Designing a nanobody against a PadR family transcriptional regulator

This site on a PadR family transcriptional regulator poses a mixed chemical problem. Its helices present tyrosine, proline and leucine beside glycines that leave the backbone exposed, while nearby strands carry lysine and arginine. A binder must cover nonpolar surface without stranding polar groups.

Target sequence: MIPSQMLKGILEGCVLKVICDSETYGYEISQKLREHGFEEISEGTIYPLLLRMEKNGLIEATYKASALGPKRKYFHITGEGKKELTDFLTAYREMEQAVRHLFAEGRQEAAEGKTEAAGKGSGAAK

Starting nanobody: QVQLQESGGGLEQPGGSLRLSCATSGVTFSDLFLGWYRQAPGKQRELVATFLSYDDTDYADFVEGRFTISRDNAKNTVYLQMNGLRPEDTAVYYCHAVLVDEEDGSDVEYWGQGTQVTVSS

Predicted structure:
Amino acid sequence: MIPSQMLKGILEGCVLKVICDSETYGYEISQKLREHGFEEISEGTIYPLLLRMEKNGLIEATYKASALGPKRKYFHITGEGKKELTDFLTAYREMEQAVRHLFAEGRQEAAEGKTEAAGKGSGAAK
Amino acid sequence: QVQLQESGGGLEQPGGSLRLSCATSGVTFSDLFLGWYRQAPGKQRELVATFLSYDDTDYADFVEGRFTISRDNAKNTVYLQMNGLRPEDTAVYYCHAVLVDEEDGSDVEYWGQGTQVTVSS
Repeated sequence: MIPSQMLKGILEGCVLKVICDSETYGYEISQKLREHGFEEISEGTIYPLLLRMEKNGLIEATYKASALGPKRKYFHITGEGKKELTDFLTAYREMEQAVRHLFAEGRQEAAEGKTEAAGKGSGAAK
Repeated sequence: QVQLQESGGGLEQPGGSLRLSCATSGVTFSDLFLGWYRQAPGKQRELVATFLSYDDTDYADFVEGRFTISRDNAKNTVYLQMNGLRPEDTAVYYCHAVLVDEEDGSDVEYWGQGTQVTVSS
């Protein structure tokens, strides 16, 4: 289970990615995130994020009328949102490398005392 | 202290209607992101309807236009109008509120005790 504090720092970028890939709506965003392994996400987190992202100009909304159902608010990514998504991915990759490097030093001392039989990368998380 | 108090559940026939109410207290109503969730026995809790902002709403796909979320700001109350009820709608329905702390990004969630909706098969 991903700790909520760690998830909070990542979730906005993930939501932006979902919206970038296709025009979509709140319920669908939550379902897509769960399909990608975010099943333990707080259900109350997604909708406030969408409001903040809209207020900050990262996404825009269009309302699609239905002849038989309620109007549904669909989101599109903006130019500023695409820039933010690119920045997020760059920053995430830099953080991942830094963490991996830090743990590789400790992992080398603990893991290689015997032989190099086990896969090295799997022990880097924490 | 923030409190959410649901009412309006009960037993209904297929095709029938119920209106659920959730009275809120202990917080400024306009600061809350309000919604309705449900949990059937042996299943995970799932979204039914929520406000995305003060005036915008979203619904689970299974609602299929049958349910409507609304609110009365003067009464600090959120509602779920349920029409065209089906046996699959049988569940405990929970009022849900989120108070967003923009300074540290911490969101505080509040849940009601739930109200049972039973639709005979």

Numbering is sequential along each chain, and substitutions are always in the binder. All structures and effects on binding here are computed, reflecting a prediction model's judgment of the interface rather than measurement. Each mutant is built from and compared with the working design, the best so far.

1. Problem: How does Asp56Tyr/Asp58Glu in CDR2 fare? Solution: It ranks worse and is dropped. Asp56 hydrogen-bonds to target Tyr63 and forms a salt bridge with Lys73, while Asp58 bonds to the backbone of target Gly26 and Tyr27. The mutant cannot be placed reliably, and neither substitution can be blamed alone.

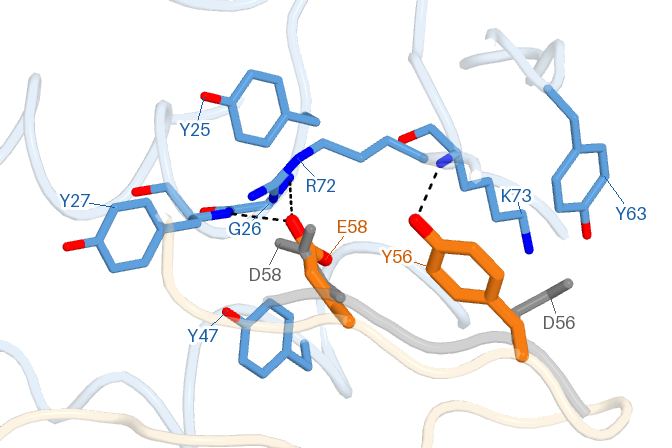
Asp56Tyr/Asp58Glu near target Gly26, Tyr27, Tyr63 and Lys73, with old side chains gray, new ones orange and target residues blue. These views use one predicted model apiece and draw its polar contacts as dashes; the text follows the consensus of the predictions, so the two can differ.

2. Problem: What does Tyr54Arg in CDR2 do? Solution: It ranks about the same, so Tyr54 stays. Neither side chain touches the target consistently, which probably explains the indifference.

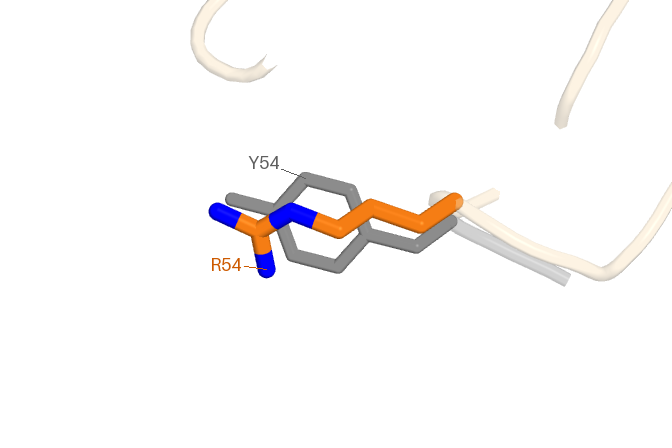
Tyr54Arg, with no target residue near enough to draw.

3. Problem: What follows from Thr50Tyr/Asp56Ser in CDR2? Solution: The pair is predicted to improve binding and is carried forward. Tyr50 keeps threonine's contact with target Tyr47 and also reaches Gly44. Ser56 gives up aspartate's bonds and only grazes target Tyr63 and Lys73, while framework Tyr37 gains hydrogen bonds to target Glu43. The credit cannot be divided between the substitutions.

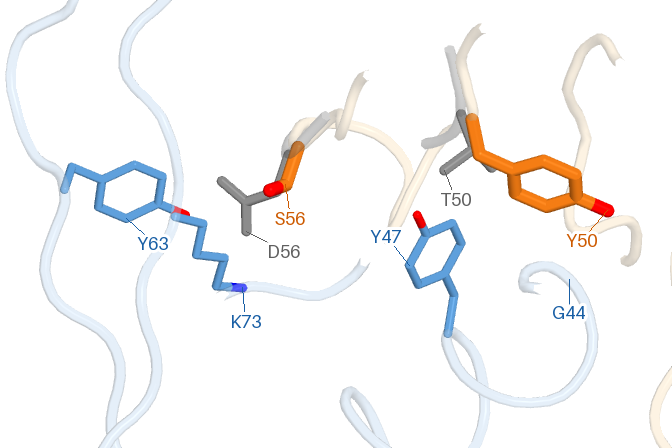
Thr50Tyr/Asp56Ser beside target Gly44, Tyr47, Tyr63 and Lys73.

4. Problem: What about Phe33Ile/Tyr50Thr, which alters CDR1 and restores threonine in CDR2? Solution: It outperforms the working design in silico and replaces it. Ile33 retains phenylalanine's contacts with target Pro48 and Leu51 and adds Tyr47, while Thr50 lets go of target Gly44. A branched aliphatic side chain may fit this nonpolar helix face better than a ring, though both substitutions could contribute.

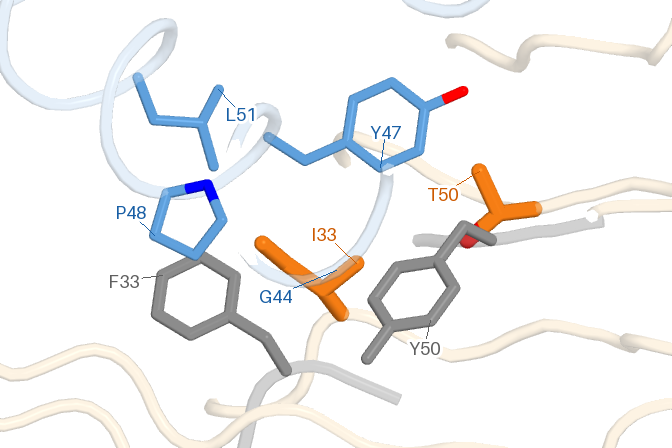
Phe33Ile/Tyr50Thr against target Gly44, Tyr47, Pro48 and Leu51.

5. Problem: How does Tyr59Ile in CDR2 compare? Solution: It ranks better and is kept. Either residue bonds to target Arg72 through its own backbone. Nearby, binder Thr57 gains a backbone-to-backbone hydrogen bond with target Lys73, and binder Asp58 settles against target Gly26 but loses a salt bridge to Arg72. The benefit may come from how the whole segment sits.

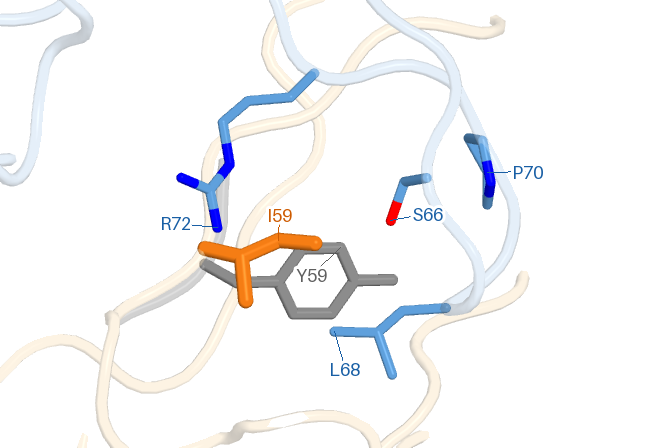
Tyr59Ile near target Pro70 and Arg72.

6. Problem: What happens with the double reversion Ile33Phe/Ile59Tyr? Solution: It ranks far worse, and both isoleucines stay. Ile33 covers target Tyr47, Pro48 and Leu51, and Ile59 bonds to target Arg72, but the mutant has no dependable placement. It differs from the start only by Ser56, suggesting that serine alone cannot account for the earlier gains.

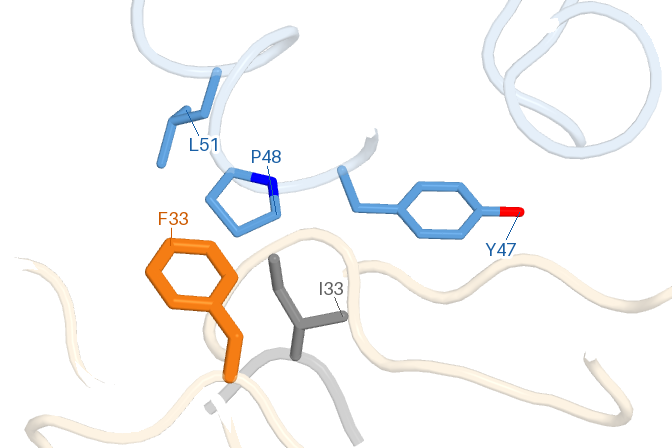
Ile33Phe beside target Tyr47, Pro48 and Leu51.

7. Problem: What does one more carbon, Val98Ile in CDR3, do? Solution: It is predicted to improve binding and joins the working design. Valine touches only target Gly44, whereas isoleucine also reaches Tyr47 and Pro48, plausibly filling space along the helix. Elsewhere, binder Asp55 gains a salt bridge to target Lys71, while binder Asp61 loses one to target Arg72.

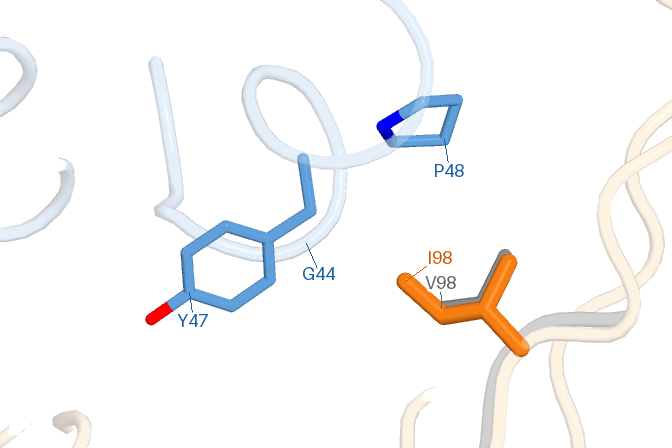
Val98Ile against target Gly44, Tyr47 and Pro48.

8. Problem: How does Thr50Ser/Asp107Ser, spanning CDR2 and CDR3, fare? Solution: It underperforms in silico and is set aside. Ser50 still meets target Tyr47. Ser107 trades aspartate's contact with target Pro48 and salt bridge to Arg52 for a hydrogen bond to the Gly44 backbone. The lost charge pair is a plausible cause, but is not tested separately here.

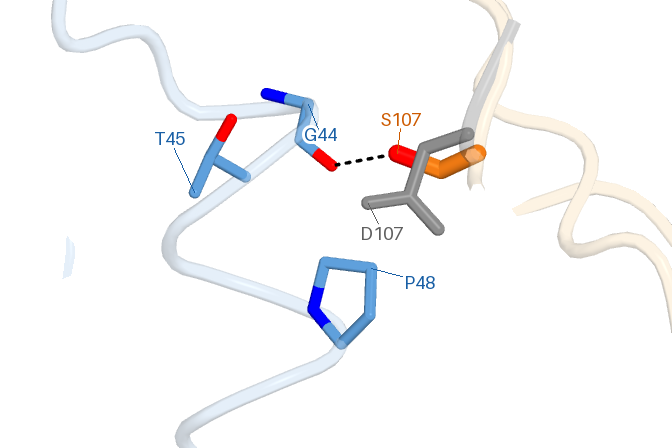
Asp107Ser near target Gly44, Thr45 and Pro48, with the old binder laid onto the new pose.

9. Problem: What is the effect of Ile98Lys? Solution: It is predicted to impair binding severely, so Ile98 stays. Lysine hydrogen-bonds to the backbone of target Gly44 and touches Pro48, but loses Tyr47. The new bond probably cannot repay lost packing and a charge beside nonpolar surface.

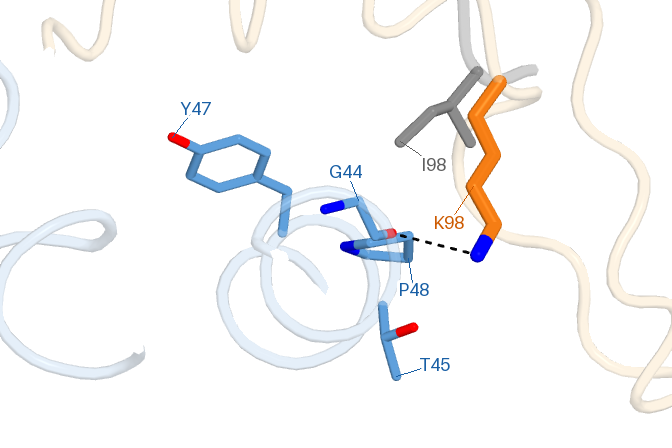
Ile98Lys beside target Gly44, Tyr47 and Pro48.

10. Problem: What comes of Gly105Tyr in CDR3? Solution: The ranking is essentially unchanged, and Gly105 remains. Tyrosine rests against target Arg52, which glycine scarcely reaches, so added contact need not bring a predicted gain.

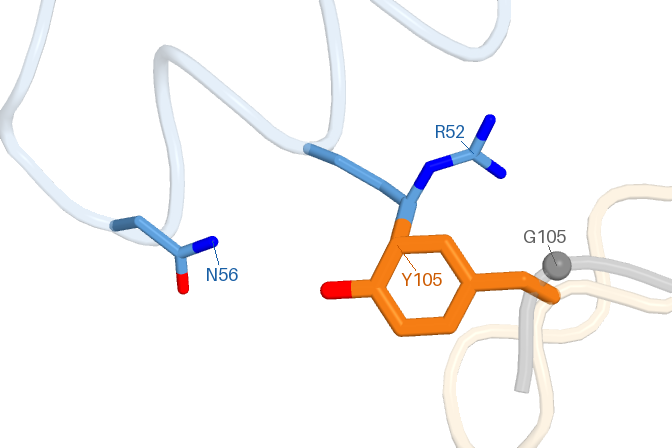
Gly105Tyr near target Arg52 and Asn56.

11. Problem: How does Ser56Ile compare? Solution: It ranks far worse and is discarded. Isoleucine keeps serine's contacts with target Tyr63 and Lys73 and adds Lys71. However, binder Asp55 loses its salt bridge to that same Lys71, and binder Ile59 and Ile98 leave target Arg72 and Tyr47, respectively. Branched bulk here may displace the binder.

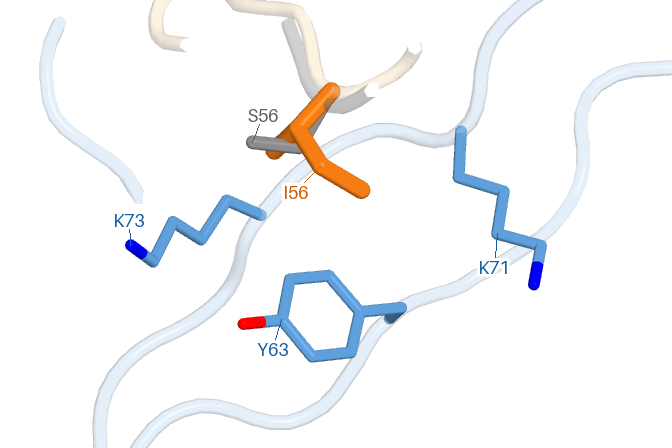
Ser56Ile among target Tyr63, Lys71 and Lys73.

12. Problem: What does Ile33Trp do? Solution: It underperforms badly in silico, leaving Ile33 in place. Tryptophan adds target Pro48 to isoleucine's current contacts with Tyr47 and Leu51, but binder Asp55, Ile59 and Ile98 suffer the same losses as in the previous mutant. The large ring may prevent close seating elsewhere.

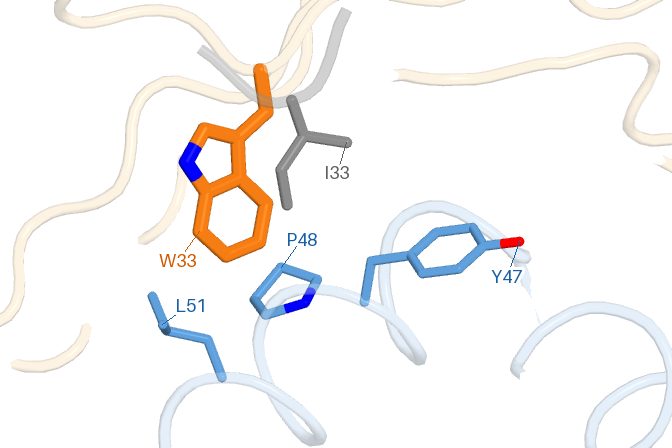
Ile33Trp against target Tyr47, Pro48 and Leu51.

13. Problem: What about Asp58Glu/Ile98Gly? Solution: It ranks far worse and is dropped. Asp58 hydrogen-bonds to target Tyr47 and the backbone of Gly26 and Tyr27, while Ile98 covers target Gly44, Tyr47 and Pro48. Lengthening one side chain and deleting the other could disturb both patches, but no trustworthy pose emerges to show this.

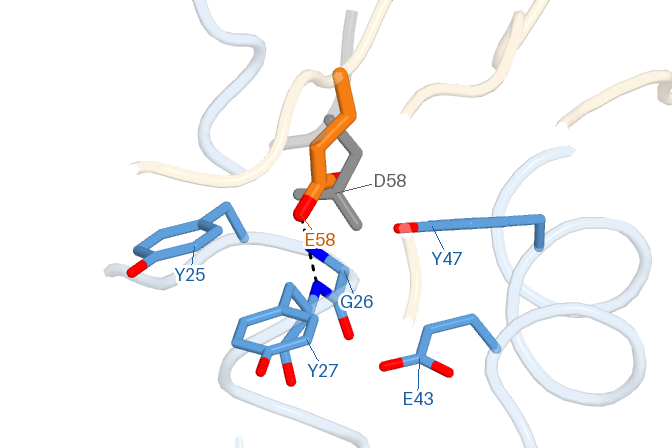
Asp58Glu near target Gly26, Tyr27 and Tyr47.

14. Problem: What follows from Asp58Arg? Solution: Binding is predicted to be greatly impaired, so Asp58 stays. The mutant's placement is uncertain, but chemistry suggests a reason. A short carboxylate can accept hydrogen bonds from the backbone amides of target Gly26 and Tyr27 at the start of a helix, which arginine's long, positive side chain cannot do.

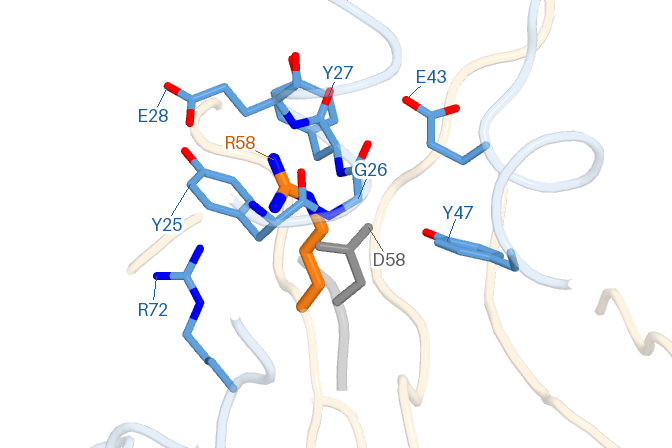
Asp58Arg laid onto the earlier design's pose, near target Gly26, Tyr27 and Tyr47.

15. Problem: How does Ser56Asn/Ile98His fare? Solution: It falls far below the working design in silico and is rejected. Asn56 keeps target Tyr63 but loses Lys73. His98, like lysine earlier, bonds to the target Gly44 backbone and touches Pro48 while abandoning Tyr47. This fits a preference for nonpolar packing at binder position 98, although Asn56 may share the blame.

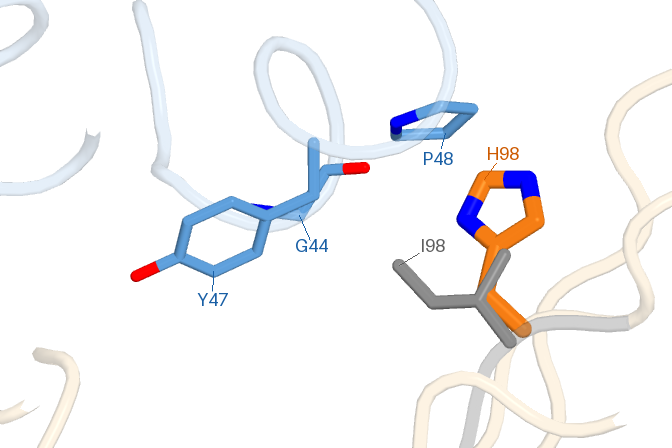
Ile98His beside target Gly44, Tyr47 and Pro48.

16. Problem: What happens with Leu52Phe/Ser56Glu in CDR2? Solution: It ranks far worse and is not kept. Phe52 adds target Leu51 to leucine's contacts with Tyr47 and Lys73, and Glu56 gains a hydrogen bond to target Tyr63 and a salt bridge to Lys73. Yet binder Asp55, Ile59 and Glu102 lose interactions with target Lys71, Arg72 and Lys55, respectively. The added bulk may cost more across the interface than it earns locally.

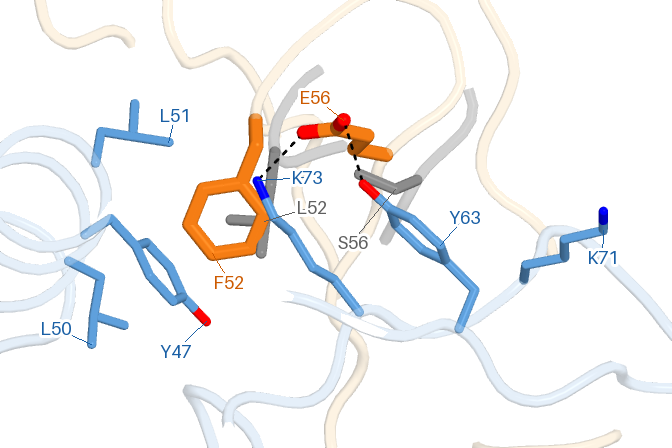
Leu52Phe/Ser56Glu among target Tyr47, Leu51, Tyr63 and Lys73.

17. Problem: What does one more carbon, Asp107Glu, do? Solution: It is predicted to impair binding sharply, and Asp107 is retained. Aspartate lies against target Pro48 and pairs with Arg52, whereas the mutant cannot be positioned with confidence. Since the charge is unchanged, side-chain length probably matters.

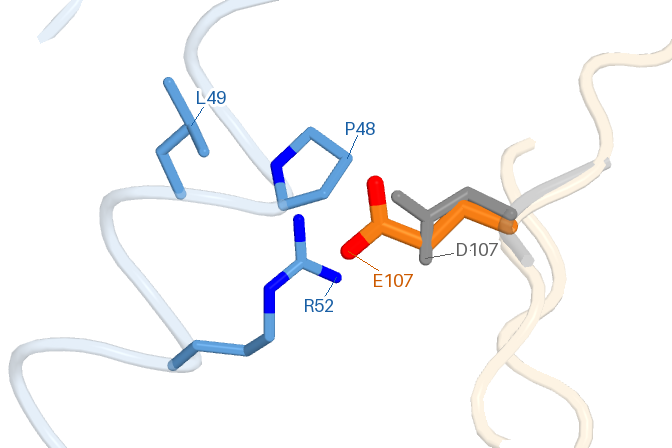
Asp107Glu laid onto the earlier design's pose, near target Pro48, Leu49 and Arg52.

18. Problem: How does Asp55Ser in CDR2 compare? Solution: It ranks worse, so Asp55 stays. Serine merely brushes target Pro70 and Lys71, and losing aspartate's salt bridge to that lysine is the likely cost.

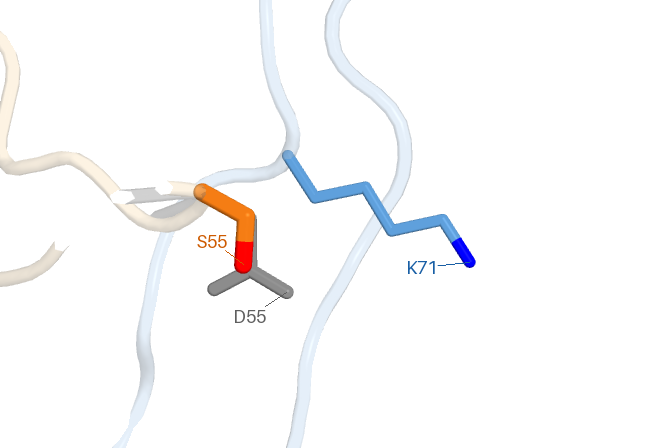
Asp55Ser beside target Lys71.

The best design overall is mutant 7, carrying Phe33Ile/Asp56Ser/Tyr59Ile/Val98Ile. It ranks far better than the start, and its interface is predicted with confidence.

Final sequence: QVQLQESGGGLEQPGGSLRLSCATSGVTFSDLILGWYRQAPGKQRELVATFLSYDSTDIADFVEGRFTISRDNAKNTVYLQMNGLRPEDTAVYYCHAILVDEEDGSDVEYWGQGTQVTVSS

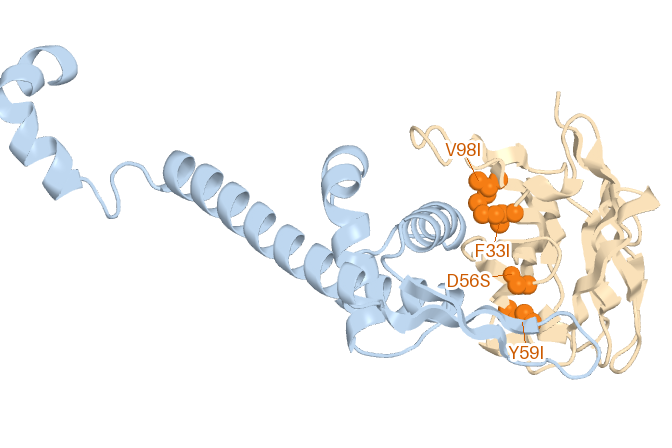
The final complex, with the target pale blue, the binder pale orange and side chains that differ from the start as orange spheres.

On the target helix bearing Gly44, Tyr47, Pro48 and Leu51, the predictions favor medium-sized aliphatic side chains, with isoleucine at binder positions 33 and 98. Around that patch they favor short acids: binder Asp58 at the backbone of target Gly26 and Tyr27, Asp55 at target Lys71, and Asp107 at target Arg52. Along the target's strands, the preferred design has a small Ser56 and a nonpolar Ile59, while the substitutions tried at binder positions 54 and 105 make little difference.

The predictions argue against large rings at binder position 33, added bulk at 56, positive charge at 58 or 98, and a longer acid at 107. A new local contact is worth seeking only when the interface as a whole remains well seated.